The target was a predicted rhodanese-like protein of the thiosulfate sulfurtransferase family, from Methanocella, possibly a single domain of it: MQELQVRRMSIEELKKRMKLEKPFILADARDIDSYDSSHIPGAIPIPVDEVDQLAEGYDRDMDIITYCSSYECTASTAAAKAFLKKGFRNVWDYKGGLQEWQEQGNPLESNK

The starting binder was an antibody Fv: VH: QVQLQESGPGLVKPSETLSLTCTVSGYSIISGLSWNWIRQPFGKGLEWMGYIRYKDITYFNPSLKNRVTISRDTSKNQFSLKLSSVTAADTAVYYCARRLPLGQFDYWGQGTTVTVSS VL: DIQMTQSPSSLSASVGDRVTITCRASQDINDYLNWYQQKPGKAPKLLIYYASYLWSGVPSRFSGSGSGTDYTFTISSLQPEDIATYFCQQAYSLPATFGGGTKLEIK

Numbering is sequential along each chain. Binder residues carry VH or VL, and residues without a prefix belong to the target. Every structure and effect on binding described here came from computation and is at best a reasonable guess, since nothing was measured.

The site combined a helix bearing M18 and K19, the loop from E21 to F24, the stretch from Y35 to P45, and the tail from G105 to N111. In the starting design, our first running best, CDR-H3 lay against M18, K19 and F24, and CDR-H2 met Y35, H39, I44, P45, E109 and N111. VL tyrosines surrounded K19, while CDR-L1 reached G105 to P107.

The first round paired VH I29N in CDR-H1 with VL D31N in CDR-L1, and against the running best these swaps conferred no predicted change in binding. Neither position held a lasting contact before or after, which probably explains the tolerance. The running best was kept.

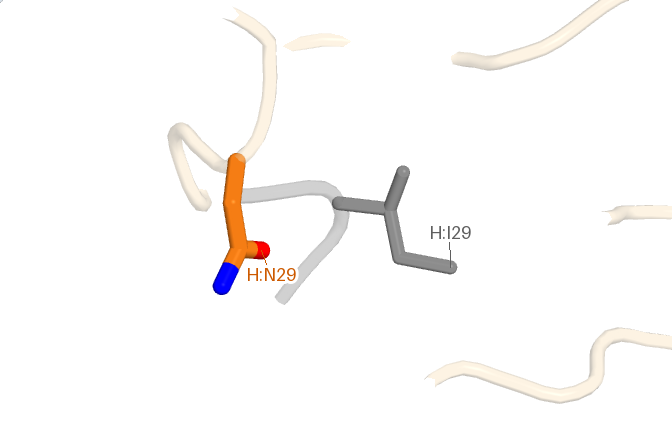
VH I29N, with the old side chain gray and the new one orange; target residues are blue in close-ups, but none is near enough to appear here. Only one of the repeated predictions is pictured each time, with dashes for its possible hydrogen bonds; the text counts only contacts that most of the models share.

In round two, VH S31N in CDR-H1 and VL Y53D in CDR-L2 were evaluated, and the computed call was favorable. VL Y53 had hydrogen bonded to K19 and rested against it, whereas aspartate formed a salt bridge, a natural match for an exposed lysine. VH N31 reached P23, which serine had not. CDR-H2 also gained hydrogen bonds to E109, Y58 and the A43 backbone while letting go of N111. The credit could not be divided, and both swaps were carried forward.

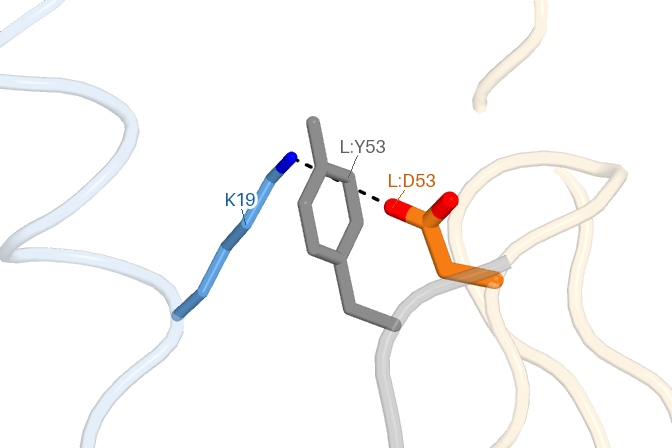
VL Y53D beside target K19.

Round three, VH Y59T in CDR-H2 with VL Y32T in CDR-L1, was likely a major setback. The complex could no longer be modelled with confidence. VH Y59 had only grazed the tail, but VL Y32 had hydrogen bonded to N106 and lain against N106 and P107. Losing that ring was the likelier cause, and the pair was dropped.

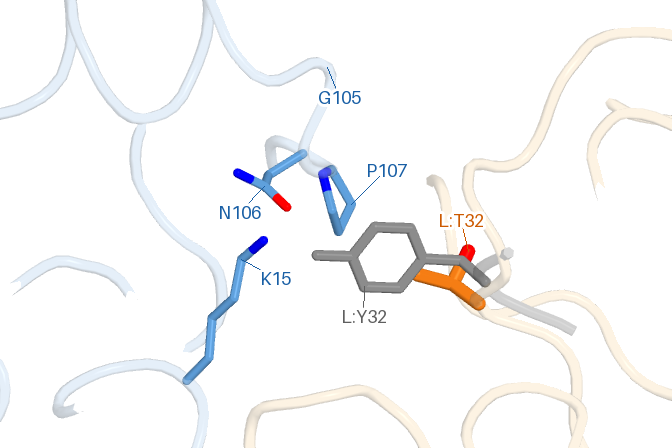
VL Y32T with target K15, G105, N106 and P107.

It seemed that round four's VH L102I in CDR-H3 and VL Y32R left predicted affinity far lower. Again no reliable complex emerged. VH L102 had rested on M18 and K19, so two contact points changed together. Arginine has length but no aromatic ring to lay against P107, and may have replaced tyrosine no better than threonine had. Neither swap was kept.

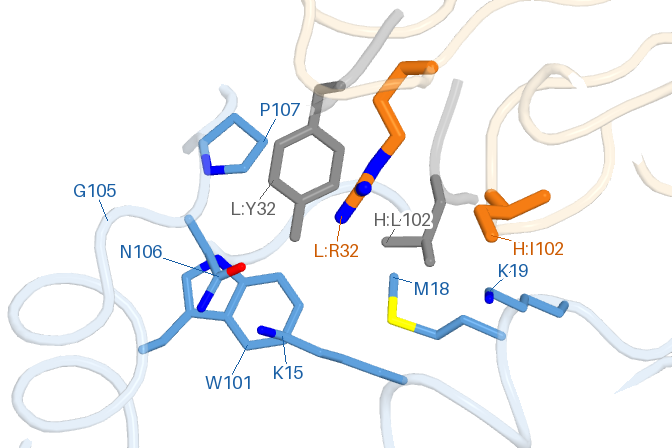
VH L102I and VL Y32R near target M18, K19, N106 and P107.

Round five combined VH L33R in CDR-H1 with VH L102P, and the predicted affinity class was severely compromised. The binder's placement became uncertain, leaving no new contacts to interpret. VH L33 had just brushed E21. Proline may have distorted CDR-H3 and removed its cover over M18 and K19, though the arginine could also have interfered. The running best stood.

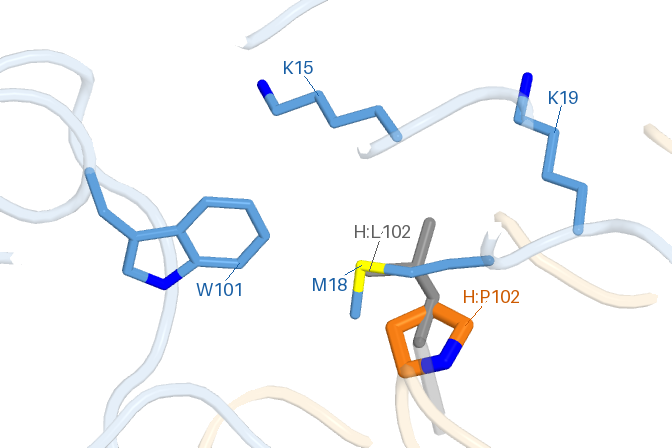
VH L102P with target K15, M18, K19 and W101.

Due to round six's VH I57L in CDR-H2 and VH L100D in CDR-H3, the modelled interaction was undermined. VH L57 kept the contact with Y35 and added N111. VH L100 had leaned on E21, but aspartate left it and only skimmed M18, and the salt bridge from VH R98 to E21 vanished. Like charges near E21 may have been the trouble. The pair was discarded.

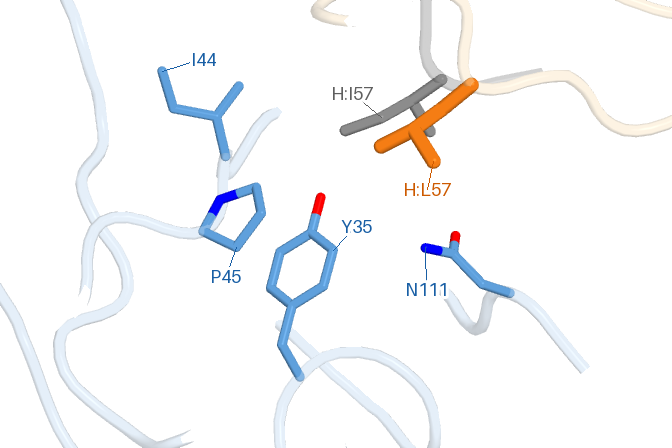
VH I57L with target Y35, I44, P45 and N111.

Judged against the running best, round seven's VH R53F in CDR-H2 and VL D53E conferred no change in predicted binding. Arginine had hydrogen bonded to Y35, H39 and the A43 backbone and paired with E109. Phenylalanine gave these up and settled against G42, A43 and I44, so packing may have compensated for polar bonds. VL E53 preserved the salt bridge to K19. Neither was adopted.

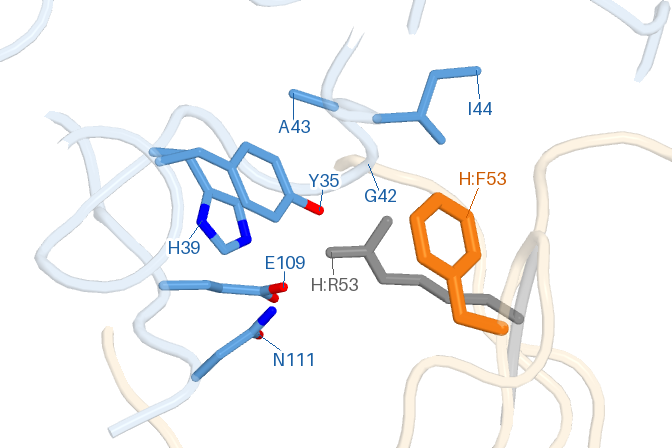
VH R53F among target Y35, H39, G42, A43, I44 and E109.

Round eight evaluated VH R53K with VH P101F in CDR-H3, and the computed call was strongly favorable. Lysine retained the bonds to Y35, H39 and E109 but lost G42 and A43. Proline had touched M18 and F24, and phenylalanine extended this to P23, L26 and G42. CDR-H1 also shifted, with VH N31 moving from P23 to M62 and VH L33 taking up P23. Fuller coverage of a hydrophobic patch was the most plausible source of the gain, although neither swap was tested alone. Both entered the running best.

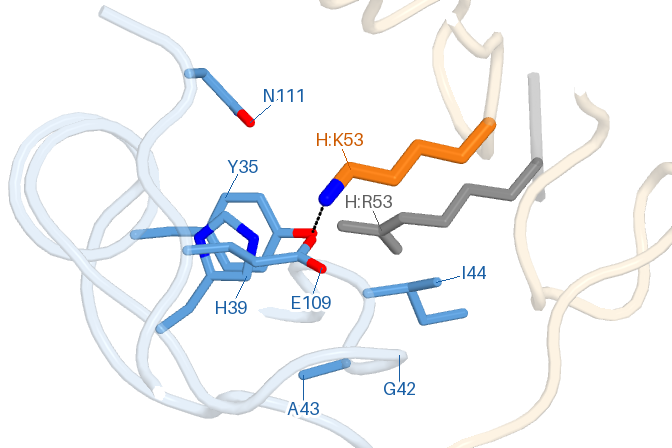
VH R53K among target Y35, H39, G42, A43, I44 and E109.

Round nine, VH K55R in CDR-H2 with VL Y92F in CDR-L3, was likely a wash. Arginine kept the salt bridge to E50 but lost lysine's contact with L54. Phenylalanine stayed against P107 without tyrosine's hydrogen bond to the G105 backbone, suggesting that the hydroxyl was dispensable. The running best remained.

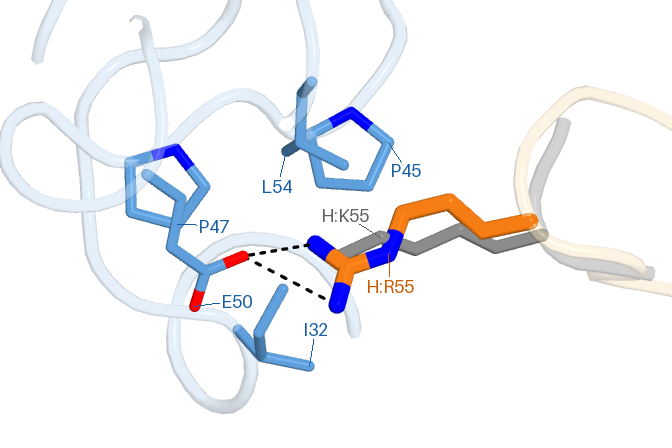
VH K55R near target P45, E50 and L54.

In round ten, VH R99Y in CDR-H3 and VL N30Y in CDR-L1 appeared to leave predicted affinity lower. VH R99 had formed a salt bridge with E109, and VL N30 had hydrogen bonded to the backbone of Q104 and G105. Both tyrosines made only glancing contact, so bulk was apparently a poor substitute for at least one of these polar links. They were dropped.

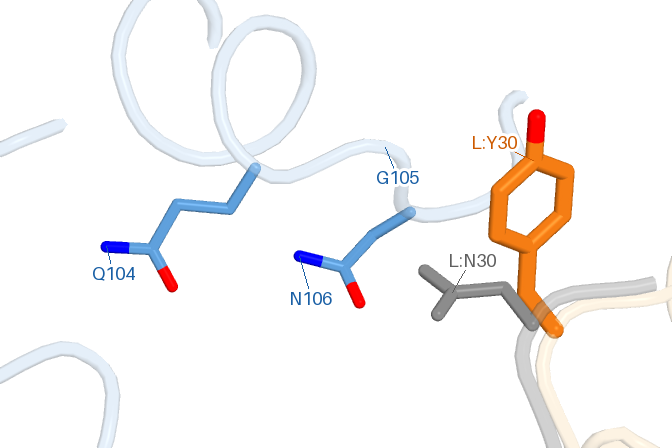
VL N30Y beside target Q104, G105 and N106.

For round eleven's VH R99Q and VH Q104H, both in CDR-H3, the predicted affinity class was unaltered. Glutamine lost the salt bridge to E109, while histidine brushed M18 as lightly as its predecessor. The bridge therefore looked expendable, perhaps because VH Y51 and VH K53 still engaged E109. That cast suspicion on VL N30Y, or on the bulk of VH Y99, in the previous round. Nothing was carried forward.

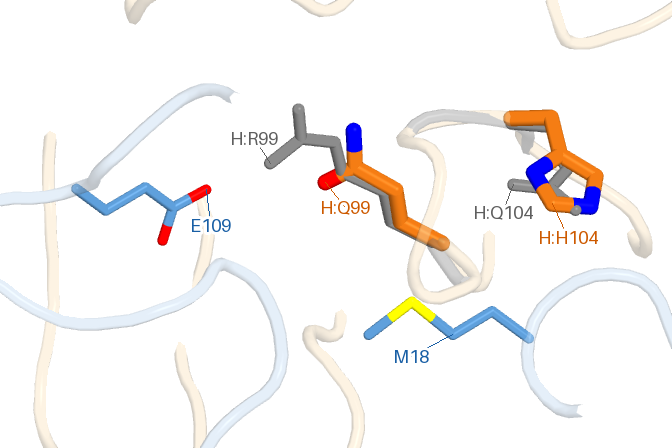
VH R99Q and VH Q104H with target M18 and E109.

With round twelve's VH F101L and VH L102G, the modelled interaction was badly undermined. VH L101 still met F24, L26 and G42 but no longer M18 or P23. Glycine lost K19 and scarcely reached M18. Shrinking both side chains left that methionine largely uncovered, a plausible reason for the fall, and the running best was retained.

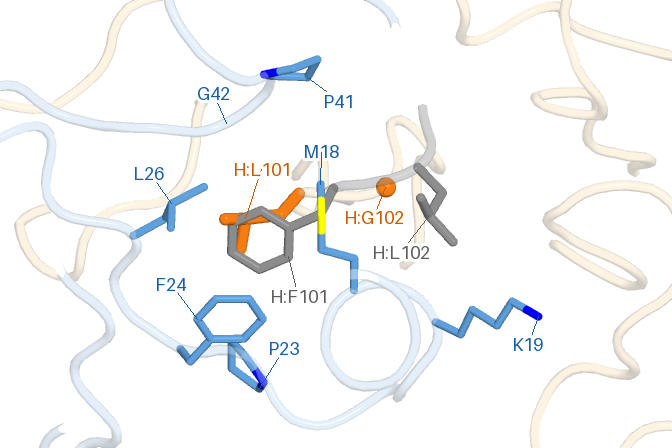
VH F101L and VH L102G with target M18, K19, P23, F24, L26 and G42.

Compared with the running best, round thirteen's VL Y50E in CDR-L2 and VL Y92R conferred greatly diminished predicted binding. VL Y50 had hydrogen bonded to K15 and flanked K19. Glutamate traded this for a salt bridge to K19, and framework residue VL Y49 lost its bond to the K19 backbone. VL R92 stayed on P107, with its backbone partner shifting from G105 to N106. One or both rings probably supplied a fit that charge could not replace. The swaps were rejected.

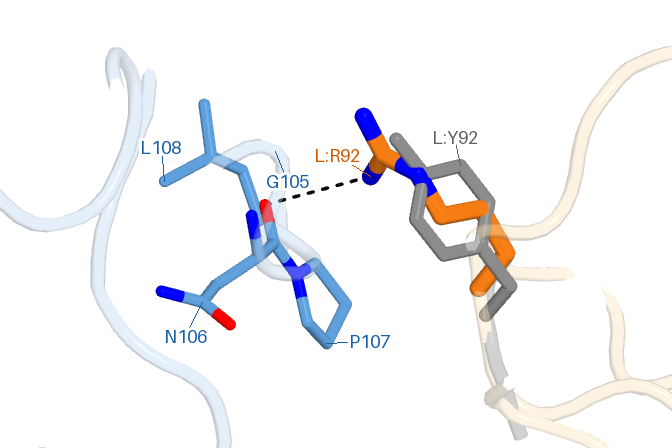
VL Y92R beside target G105, N106, P107 and L108.

In round fourteen, VH R99K and VL L94V in CDR-L3 were assessed, and the computed call was neutral. Lysine maintained the salt bridge to E109, while the shorter valine nearly lost leucine's contact with that residue. Both positions seemed to tolerate conservative change, and the running best stayed.

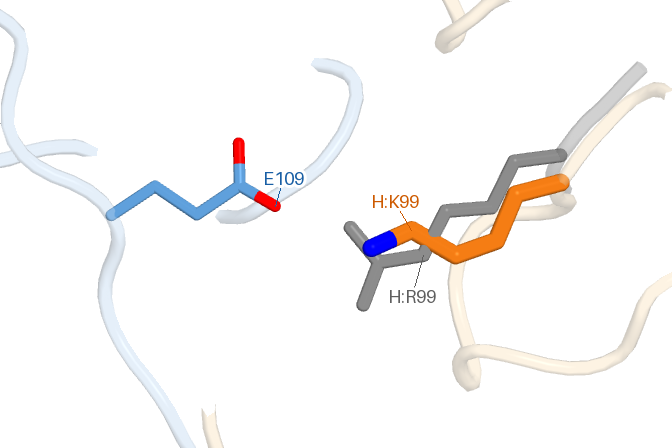
VH R99K with target E109.

Round fifteen, VH L102F with VH Q104P, was likely a large setback. Phenylalanine kept M18 and K19 and added K15, and proline gave up only a faint touch on M18. Elsewhere, the links from VL Y50 to K15 and from VH R99 to E109 disappeared. The ring may have crowded its neighbors, or proline may have reshaped CDR-H3. Neither was kept.

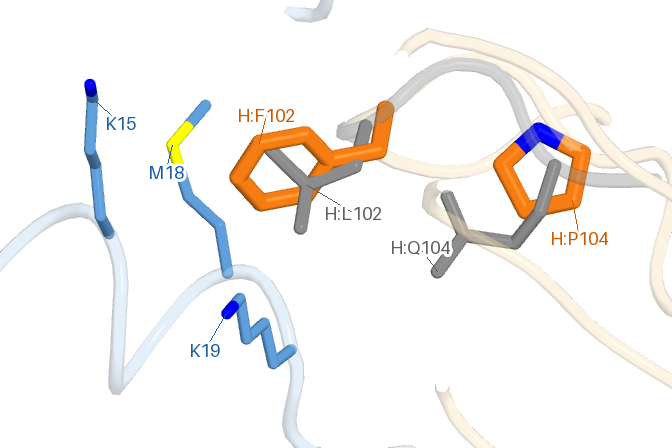
VH L102F and VH Q104P near target K15, M18 and K19.

Round sixteen's VH I30R in CDR-H1 and VH I57V seemed to leave predicted affinity where it was. A backbone hydrogen bond from VH I30 to Y58 was lost, and valine kept N111 but relinquished Y35 and P45. New contacts, including a backbone bond between VH L33 and G42, may have made up the difference. The running best was unchanged.

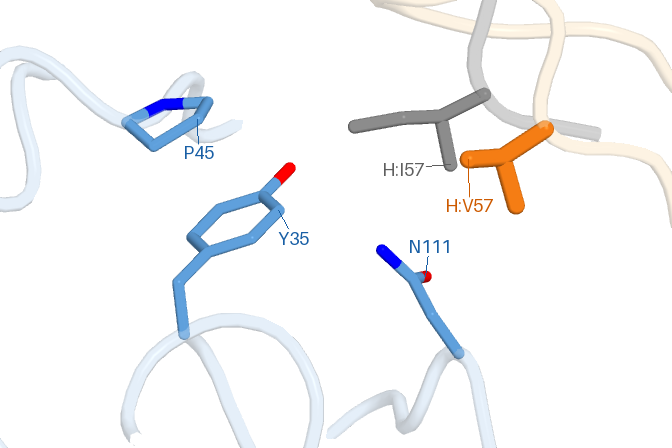
VH I57V with target Y35, P45 and N111.

Round seventeen joined VH Y51I in CDR-H2 with VH L102I, and the predicted affinity class was compromised. VH I51 could not reproduce tyrosine's hydrogen bond to E109, and VH I102 held M18 but lost K19. Either loss could have mattered, and the pair was dropped. This complex could still be modelled, hinting that VL Y32R had contributed to the collapse in round four, though the background differed.

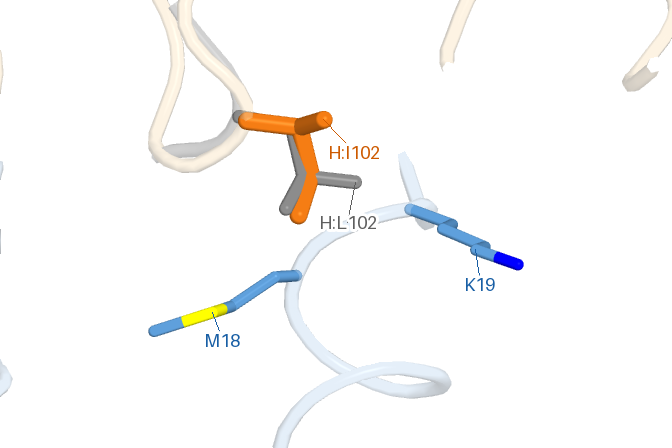
VH L102I with target M18 and K19.

The best design overall came from round eight and carried VH S31N, VH R53K, VH P101F and VL Y53D. Its interface was modelled with confidence, and its predicted binding was far better than that of the start: VH: QVQLQESGPGLVKPSETLSLTCTVSGYSIINGLSWNWIRQPFGKGLEWMGYIKYKDITYFNPSLKNRVTISRDTSKNQFSLKLSSVTAADTAVYYCARRLFLGQFDYWGQGTTVTVSS VL: DIQMTQSPSSLSASVGDRVTITCRASQDINDYLNWYQQKPGKAPKLLIYYASDLWSGVPSRFSGSGSGTDYTFTISSLQPEDIATYFCQQAYSLPATFGGGTKLEIK

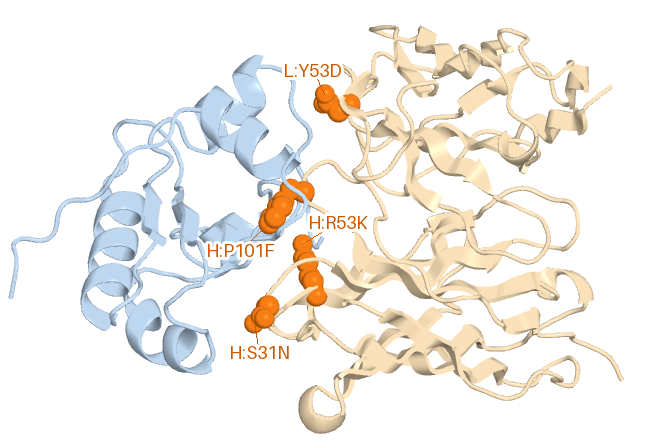
The final complex, with the target pale blue, the binder pale orange and side chains that differ from the start as orange spheres.

Taken together, the predictions favored a hydrophobic center, with phenylalanine at VH 101 spanning M18, P23, F24, L26 and G42, and leucine at VH 102 covering M18 and K19. Around K19, they favored an acid at VL 53 alongside the tyrosines at VL 49 and VL 50. The tail was best served by tyrosine at VL 32, an aromatic ring at VL 92 and the small, polar asparagine at VL 30. On the CDR-H2 side, the preferred design used tyrosine at VH 51 and lysine at VH 53 to engage E109, and a positive charge at VH 55 to meet E50. VH 53, VH 57 and VH 99 all allowed some variation.

The predictions argued against replacing VH L102, shrinking VH F101, placing an acid at VH 100 near E21, introducing proline at VH 102 or VH 104, and exchanging the contacting VL tyrosines for small or charged residues, except at VL 53. Since every swap came with a partner, each of these preferences remains an inference from pairs.